Researcher: The target is an N-acetyltransferase family protein from Serratia.

Target sequence: MSGSNALSCQVAEVDGLLVGFQALSADDALPPDTADIATFSRLSPKVRGVGSALFPATLAAAKSHGFKHINATIRADNVGGLAYYHKMGFRDYDRLPQVPLSDGTPVDRIKKRFSV

Starting minibinder sequence: MTLKEKVAKLRREFEPGNAPSEFMIKAAARLAAHKEKELAENKRRKGYYTWRPYDDFNKLAKED

A model of the two together, with the target as the first chain:
């Protein structure tokens, strides 16, 4: 990936087991004042609220790097992800139509952003 | 494990909250594999949440 750089990652562990994490990166495909976010939670065991618990530190990292926005790109069929980012304060600003999944199935992607 | 195998394992074990770039998928897969190795080597962790920045994440994101 051209121009991409990892900026920070916040991790959550239970008994040493990684149960979730949230990362920021820089990406040339985004405006230079906008960082990209990725959130992952372990399916089993499932620990509720991991993303919400990690976000304050992720936001602080974005601020320390001077970003004005954080981008989240979410599949339109990811109801939980859409709800999560909305709850955190992200708001829709773009939509990418018909993005193929790995099996070729087209699914829209919704772009939301948080104002740092 | 190869990077391809790490990505497959990440997708089996974690639910993504969004659709991150391919760069971030690969970086996430490397992080998850690293944390699994760390656990196997240092298994005396306590039953609690641990918040921490992952200081070597940029290095892992670019690991071959």
């Amino acid at each position: 990936m051209s121009g991409s750089n990892a900026l920070s990652c916040q991790v959550a562990e239970v008994d040493g087991l990684l149960v979730g994490f949230q990362a920021l990166s820089a990406d040339d495909a985004l405006p230079p004042d906008t960082a990209d976010i990725a959130t992952f939670s372990r399916l089993s065991p499932k620990v509720r609220g991991v993303g919400s618990a990690l976000f304050p530190a992720t936001l602080a990292a974005a601020k320390s790097h001077g970003f004005k926005h954080i981008n989240a790109t979410i599949r339109a069929d990811n109801v939980g992800g859409l709800a999560y980012y909305h709850k955190m304060g992200f708001r829709d600003y773009d939509r990418l139509p018909q993005v193929p999944l790995s099996d070729g199935t087209p699914v829209d992607r919704i772009k939301k952003r948080f104002s740092v | 494990m190869t990077l391809k195998e790490k990505v497959a394992k990440l997708r089996r074990e974690f639910e993504p909250g969004n659709a991150p770039s391919e760069f971030m998928i690969k970086a996430a897969a490397r992080l998850a594999a690293h944390k699994e190795k760390e656990l196997a080597e240092n298994k005396r962790r306590k039953g609690y949440y641990t918040w921490r920045p992952y200081d070597d994440f940029n290095k892992l994101a670019k690991e071959d």

Modeller: All structures and binding effects here are model predictions, and experiments might show something different.

Researcher: What does Lys35Val + Tyr54Phe + Asp56Gly + Glu63Gln do to the binder?

Modeller: The predicted effect is strongly negative. Binder Lys35 and Arg45 both lose their salt bridges to target Glu13. Phe54 keeps its backbone hydrogen bond to target Cys9, while positions 56 and 63 stay off the interface. Lost charge pairing may contribute, but no mutation is isolated.

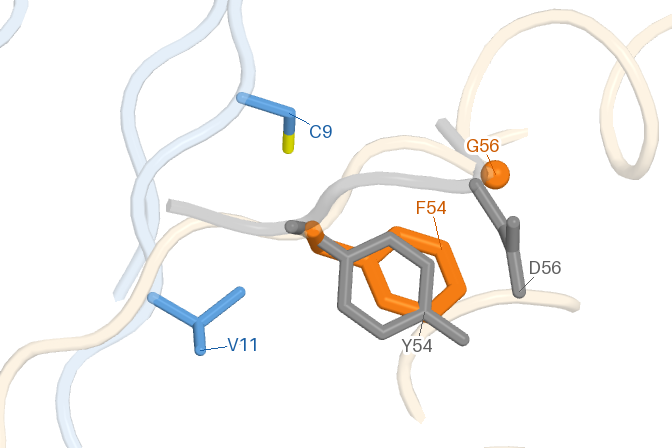
Tyr54Phe and Asp56Gly near target Cys9 and Val11, with old side chains gray, new ones orange and target residues blue. Here and below, any dashes link polar atoms that lie close in one sampled model; some don't hold up in repeat predictions, and the text doesn't count them.

Researcher: Back on the starting design, what about Asn18Leu + Phe23Leu + Leu39Arg?

Modeller: It is a far poorer predicted binder, with no reliable placement on the target. The binder's loop residue Asn18 hydrogen-bonds to target Tyr85 and the backbone of Ile37 and Thr39. A leucine side chain cannot do that, though the two helix mutations could also matter.

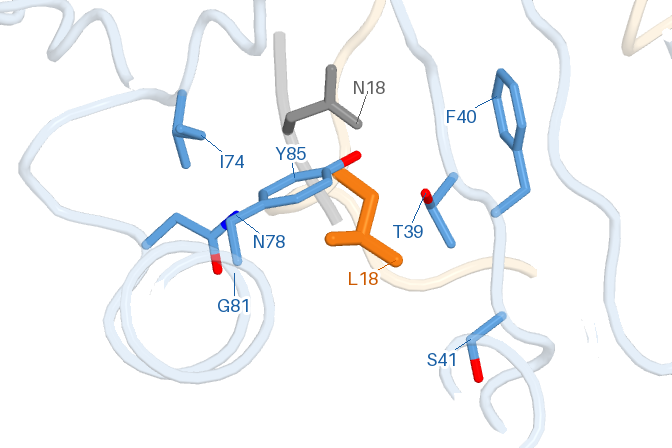
Asn18Leu beside target Thr39, Ile74 and Tyr85.

Researcher: And Gly17Leu + Asn18Asp?

Modeller: The modelled interface improves, making this the running best. Leu17 keeps the backbone bond to target Thr39 and adds side-chain contact with Thr39 and Tyr84. Asp18 still hydrogen-bonds to target Thr39 and Tyr85, though no longer to Ile37. The loop plausibly benefits from burying more surface while keeping a polar anchor.

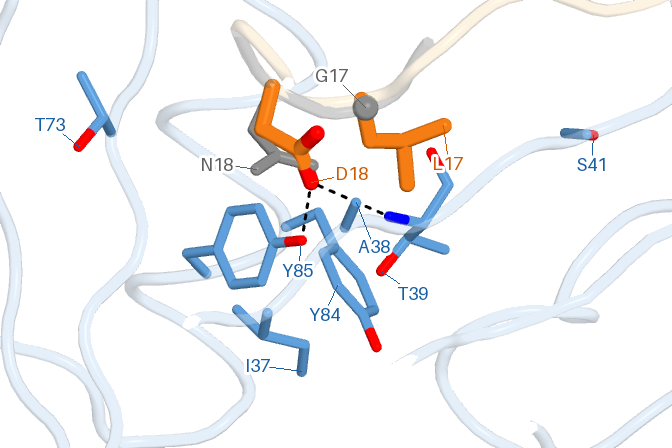
Gly17Leu and Asn18Asp with target Thr39, Tyr84 and Tyr85.

Researcher: How does Ala28Phe + Thr50Arg + Trp51Ser + Pro53Thr compare with that?

Modeller: It is inferior by the score. Phe28 reaches more target surface, but in the binder's second strand, Ser51 gives up tryptophan's contacts with target Ala12, Ala53 and Leu54, and Arg50 loses touch with target Glu13. Uncovering that hydrophobic patch is a likely cost.

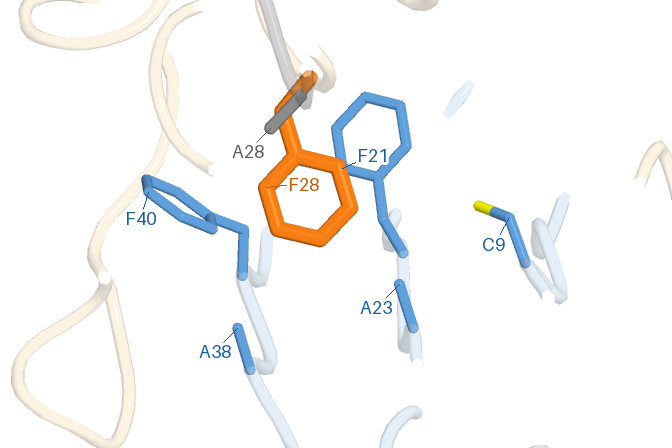
Ala28Phe among target Phe21, Ala23, Ala38 and Phe40.

Researcher: What happens with Leu10Met + Phe23Thr + Ile25Leu + Phe57Trp?

Modeller: The modelled interface deteriorates sharply. Met10 and Leu25 keep their predecessors' partners, and Trp57 keeps most. The clearest change is in the binder's second helix, where Phe23 lies against target Ser4, Asn5 and Ala6, but the smaller Thr23 only grazes Ser4. Binder Arg52 also loses its backbone bond to target Val11.

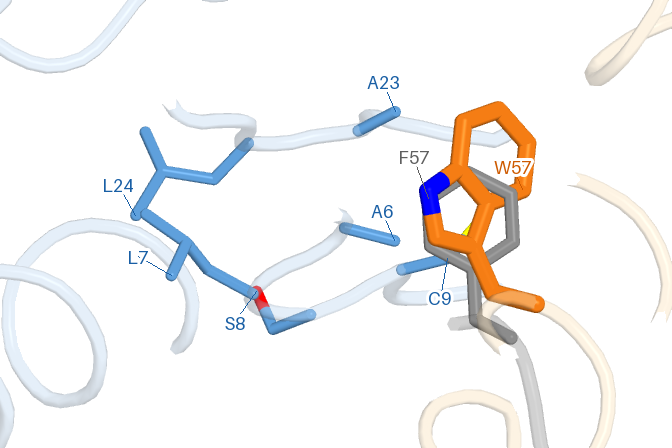
Phe57Trp near target Ala6, Ser8, Cys9 and Ala23.

Researcher: What about Glu13Arg + Ala19Ile + Ala32Val + Leu39Ile?

Modeller: The predicted effect is neutral, so the running best stands. Arg13 replaces a salt bridge to target Arg42 with like charges side by side, while Ile19 adds contact with target Ile74 and Arg75. These may cancel, or both may matter little. Val32 and Ile39 keep the same neighbours.

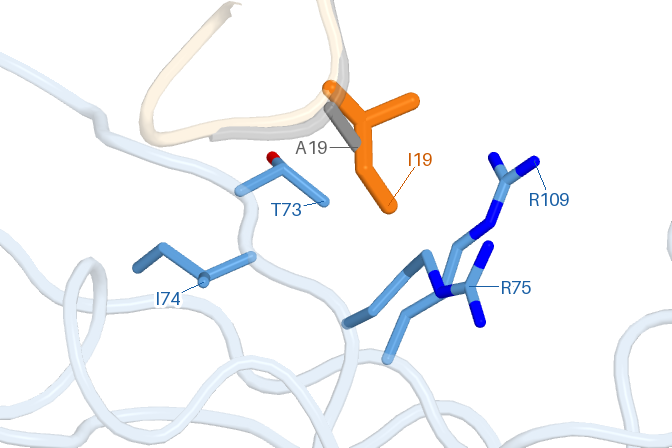
Ala19Ile beside target Thr73, Ile74, Arg75 and Arg109.

Researcher: And Ala19Glu + Leu31Ile + Tyr49Trp + Tyr54Glu?

Modeller: It is about level by the score and is not kept. Glu19 gains a salt bridge to target Arg109, and Trp49 reaches target Ala12 and Val50. In exchange, Ile31 withdraws from target Phe21, and binder Lys35 loses its salt bridge. Glu54 preserves the bond to target Cys9, which needs only backbone atoms.

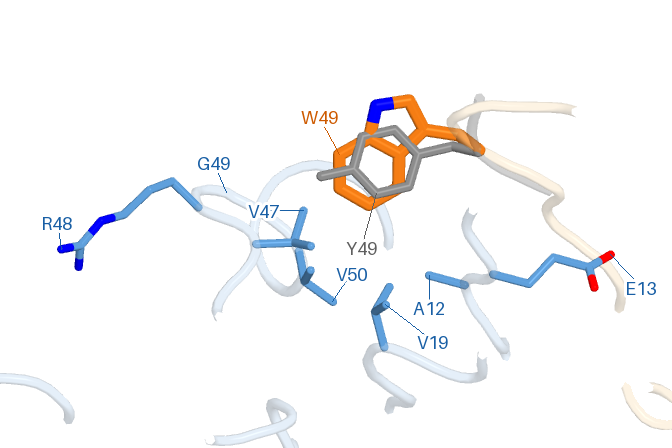
Tyr49Trp near target Ala12, Val47 and Val50.

Researcher: What does Asp18Leu + Ala19Arg + Ala28Pro + Asn58Gln do?

Modeller: The predicted effect is heavily negative, and the complex has no trustworthy pose. Leucine again removes the polar anchor at binder position 18. Arg19 could also repel target Arg109, and proline could distort the binder's second helix, so there are several suspects.

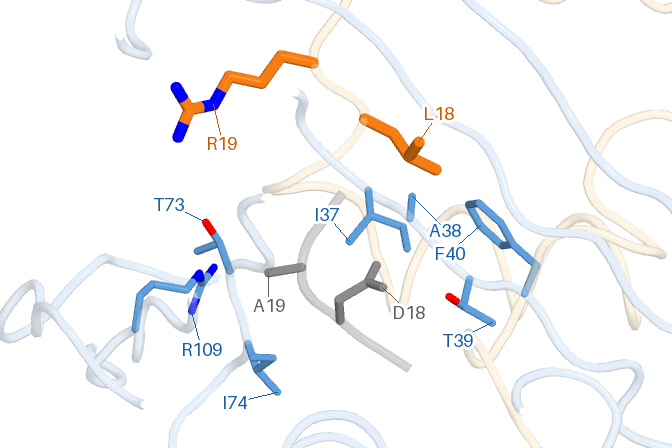
Asp18Leu and Ala19Arg, laid onto the earlier design's pose, near target Thr39, Thr73 and Arg109.

Researcher: How about Pro16Phe + Met24Gln?

Modeller: The modelled interface is about as good as before, and the running best stays. Phe16 rests against target Phe40, as proline does. Gln24 trades methionine's contacts with target Ala23 and Leu24 for a hydrogen bond to Ser25, apparently a fair exchange.

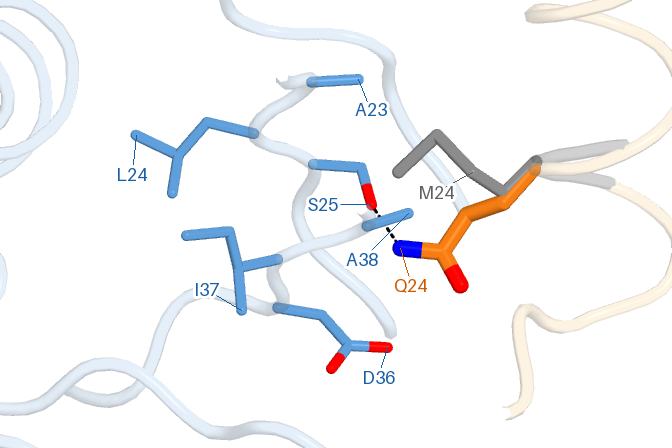
Met24Gln beside target Ala23, Leu24, Ser25 and Ala38.

Researcher: And Leu17Tyr + Asp18Asn + Phe23Met?

Modeller: This mutant is far inferior by the score. Tyr17 extends to target Ser41 and Tyr85, and Asn18 recovers its original hydrogen bonds, but Met23 finds no lasting hold on target Ser4, Asn5 or Ala6. That suggests the phenylalanine ring matters, although the loop changes cannot be cleared.

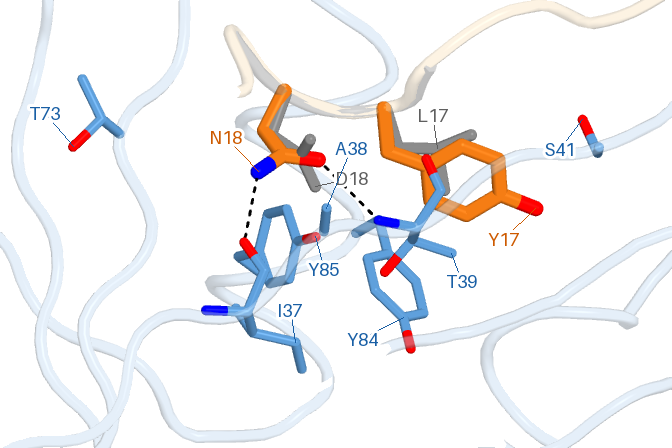
Leu17Tyr and Asp18Asn with target Thr39, Ser41, Tyr84 and Tyr85.

Researcher: What about Ala28Gly + Lys35Val + Tyr49Leu?

Modeller: It is a better predicted binder and becomes the running best. Each residue itself touches less: Gly28 only brushes target Phe21, Val35 keeps target Leu18 but loses the salt bridge, and Leu49 retains only target Val14. Binder Leu31, Glu36 and Arg45 gain contacts, so smaller side chains may let the binder settle differently. Evidently Lys35Val is tolerable in this combination.

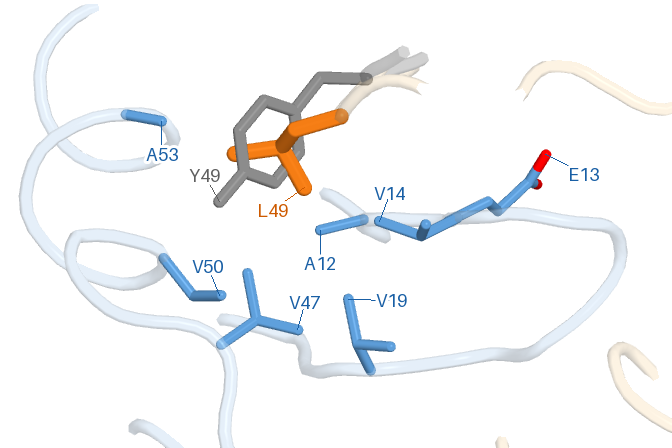
Tyr49Leu near target Val14 and Val47.

Researcher: From there, what does Gly28Trp + Thr50Ser + Trp51Tyr + Pro53Tyr do?

Modeller: The modelled interface deteriorates greatly. Tyr51 keeps tryptophan's partners, Ser50 adds a hydrogen bond to target Glu13, and Tyr53 reaches target Ser8 and Gln10. Trp28 spreads across target Phe21, Ala23 and Phe40, while binder Ala19, Phe23 and Met24 lose contacts. Its bulk may be displacing those neighbours.

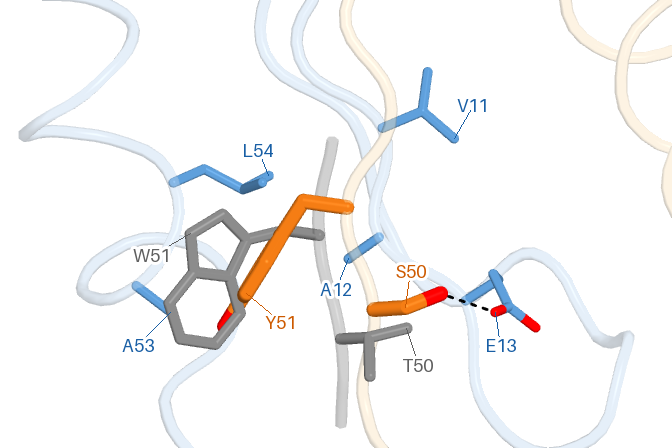
Trp51Tyr and Thr50Ser with target Ala12, Glu13, Ala53 and Leu54.

Researcher: And Glu15Gly + Leu17Gly + Arg45Lys?

Modeller: The predicted effect is negative. Gly15 loses the salt bridge to target Lys46 and the backbone bond to Ser41, while Gly17 lets go of target Thr39 and Tyr84. Lys45 keeps arginine's contacts. Two glycines so close together probably loosen the binder's first strand and adjoining loop.

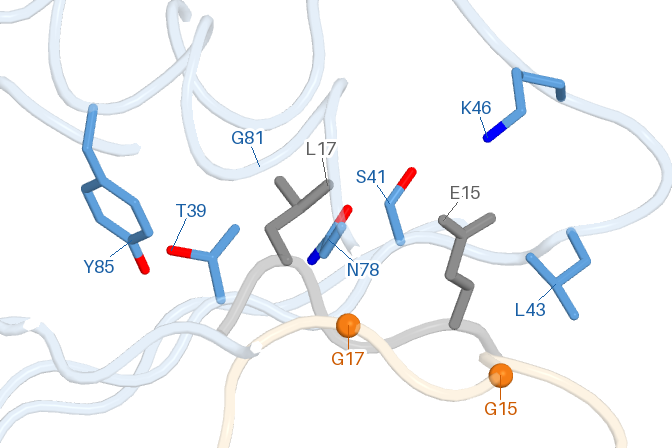
Leu17Gly and Glu15Gly near target Thr39, Ser41, Leu43 and Lys46.

Researcher: How does Ala19Ile + Leu39Glu + Tyr48Phe + Asn58Asp fare?

Modeller: It is a poorer predicted binder. Ile19 makes the same added contacts as in the earlier neutral mutant, and positions 48 and 58 remain peripheral. Glu39 is the likelier cause, abandoning target Leu17 and Leu18 and bringing a negative charge close to target Glu13.

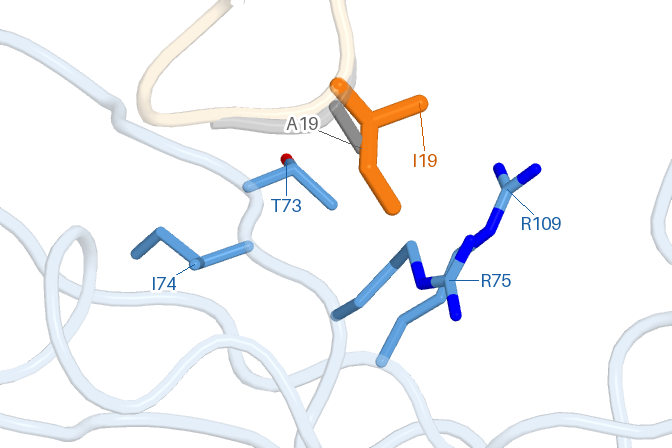
Ala19Ile with target Thr73, Ile74, Arg75 and Arg109.

Researcher: What about Arg52Tyr + Tyr54Asn?

Modeller: The mutant is inferior by the score. Tyr52 still touches target Val11 but loses both the backbone bond to it and the salt bridge to Glu13. Asn54 no longer bonds to target Cys9. The binder's second strand seems to peel away from the target's strand edge.

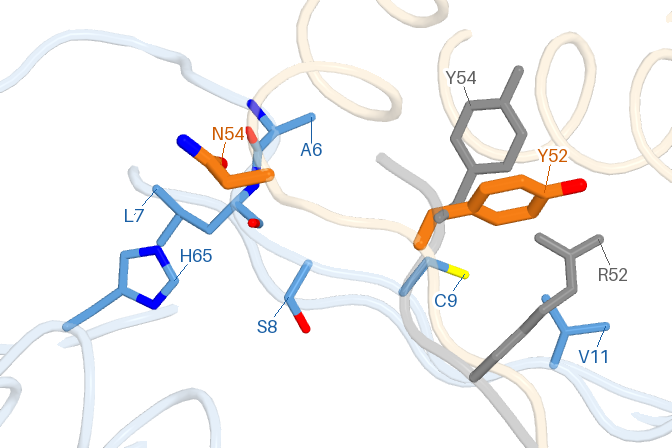
Arg52Tyr and Tyr54Asn, with the old binder laid onto the new pose, near target Cys9 and Val11.

Researcher: And Leu3Ile + Arg30Lys + Tyr48Pro + Trp51Tyr?

Modeller: The modelled interface improves, and this becomes the running best. Ile3 and Lys30 lie away from the target, Pro48 hardly meets it, and Tyr51 covers the same patch as tryptophan. Binder Gly47 gains backbone bonds to target Asp15, and Leu17 gains one to target Asn78. Proline may stiffen its loop usefully, but the contacts do not single out a cause.

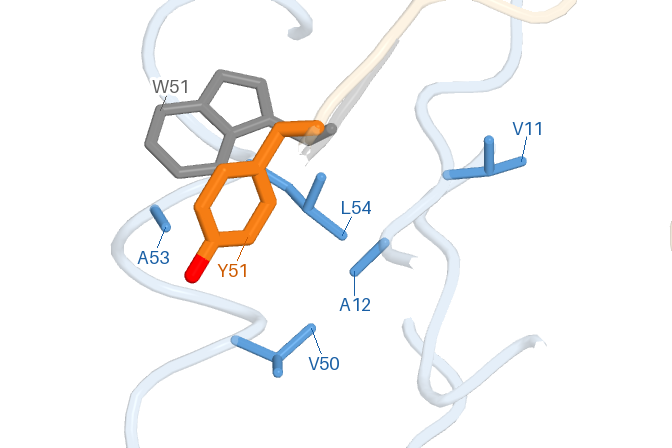
Trp51Tyr against target Ala12, Ala53 and Leu54.

Researcher: What does Glu13Leu + Phe14Leu + Asp18Glu do?

Modeller: The predicted effect is negligible, so it is not carried forward. Leu13 drops the salt bridge to target Arg42 but keeps its backbone bond to Leu43, and Leu14 retains most of phenylalanine's contacts. Glu18 still hydrogen-bonds to target Thr39 and Tyr85, so a longer acid appears to fit.

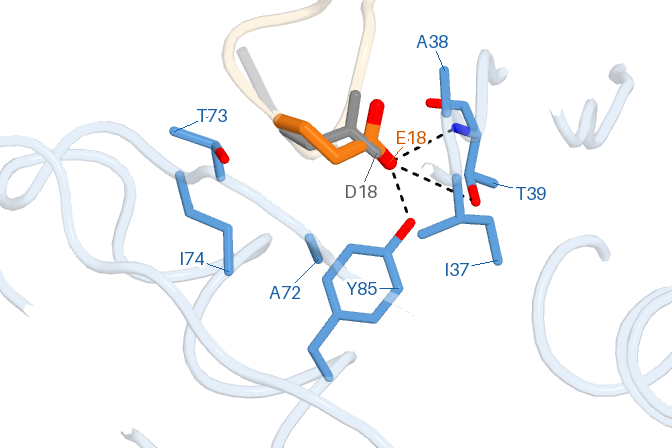
Asp18Glu beside target Ala38, Thr39 and Tyr85.

Researcher: And Asp18Ile + Met24Ile + Phe57Ile?

Modeller: It is a poorer predicted binder. Ile18 sits among target Ala38, Phe40 and Tyr85 but forms none of aspartate's hydrogen bonds. Ile24 loses target Ala23, Leu24 and Ser25, and Ile57 loses target Ser8 and Ala23. Missing polar bonds and shorter reach could both contribute.

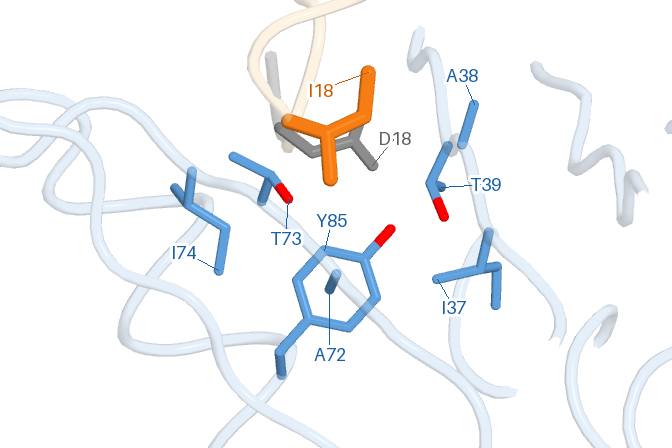
Asp18Ile near target Ala38, Thr39, Ala72, Thr73 and Tyr85.

Researcher: Which design is best overall?

Modeller: The one carrying Leu3Ile + Gly17Leu + Asn18Asp + Ala28Gly + Arg30Lys + Lys35Val + Tyr48Pro + Tyr49Leu + Trp51Tyr. It is a far better predicted binder than the start, with a confidently modelled interface.

Its sequence is: MTIKEKVAKLRREFEPLDAPSEFMIKAGAKLAAHVEKELAENKRRKGPLTYRPYDDFNKLAKED

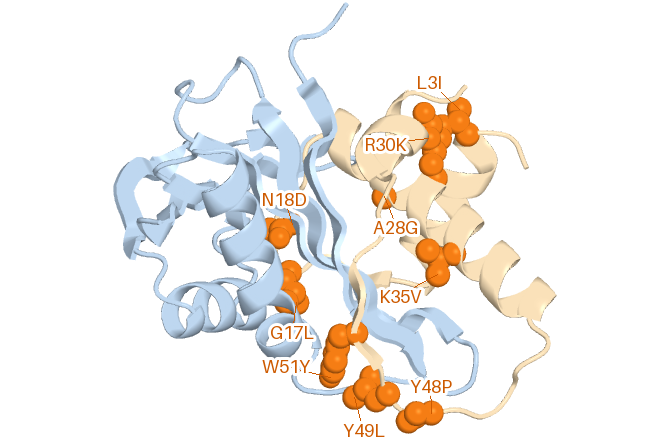
The whole final complex, with the target pale blue, the binder pale orange and side chains that differ from the start as orange spheres.

Researcher: What does this target want from a binder?

Modeller: The predictions favor backbone pairing along two stretches. Binder residues 13 to 19 bond to target Leu43, Ser41, Thr39 and Thr73, while binder residues 47 to 54 bond to target Asp15, Glu13, Val11 and Cys9. In the first, they favor leucine at binder position 17 and a hydrogen-bonding side chain at 18, such as aspartate or glutamate, facing target Thr39 and Tyr85. In the second, they favor an aromatic ring at 51 over target Ala12, Ala53 and Leu54, with Arg52 paired to target Glu13.

Around these, the favored binder has phenylalanine at 23 and 57, hydrophobic residues at 10 and 14 against target Phe21 and Phe40, a small residue at 28 and an aliphatic one at 39. Its salt bridges from positions 13 and 35 appear dispensable.

Since mutations come in groups, these preferences are inferences. The predictions argue against aliphatic residues at binder position 18, losing the ring at 23, bulk at 28, an acid at 39, and glycines at both 15 and 17. Extra contacts alone do not ensure better predicted binding.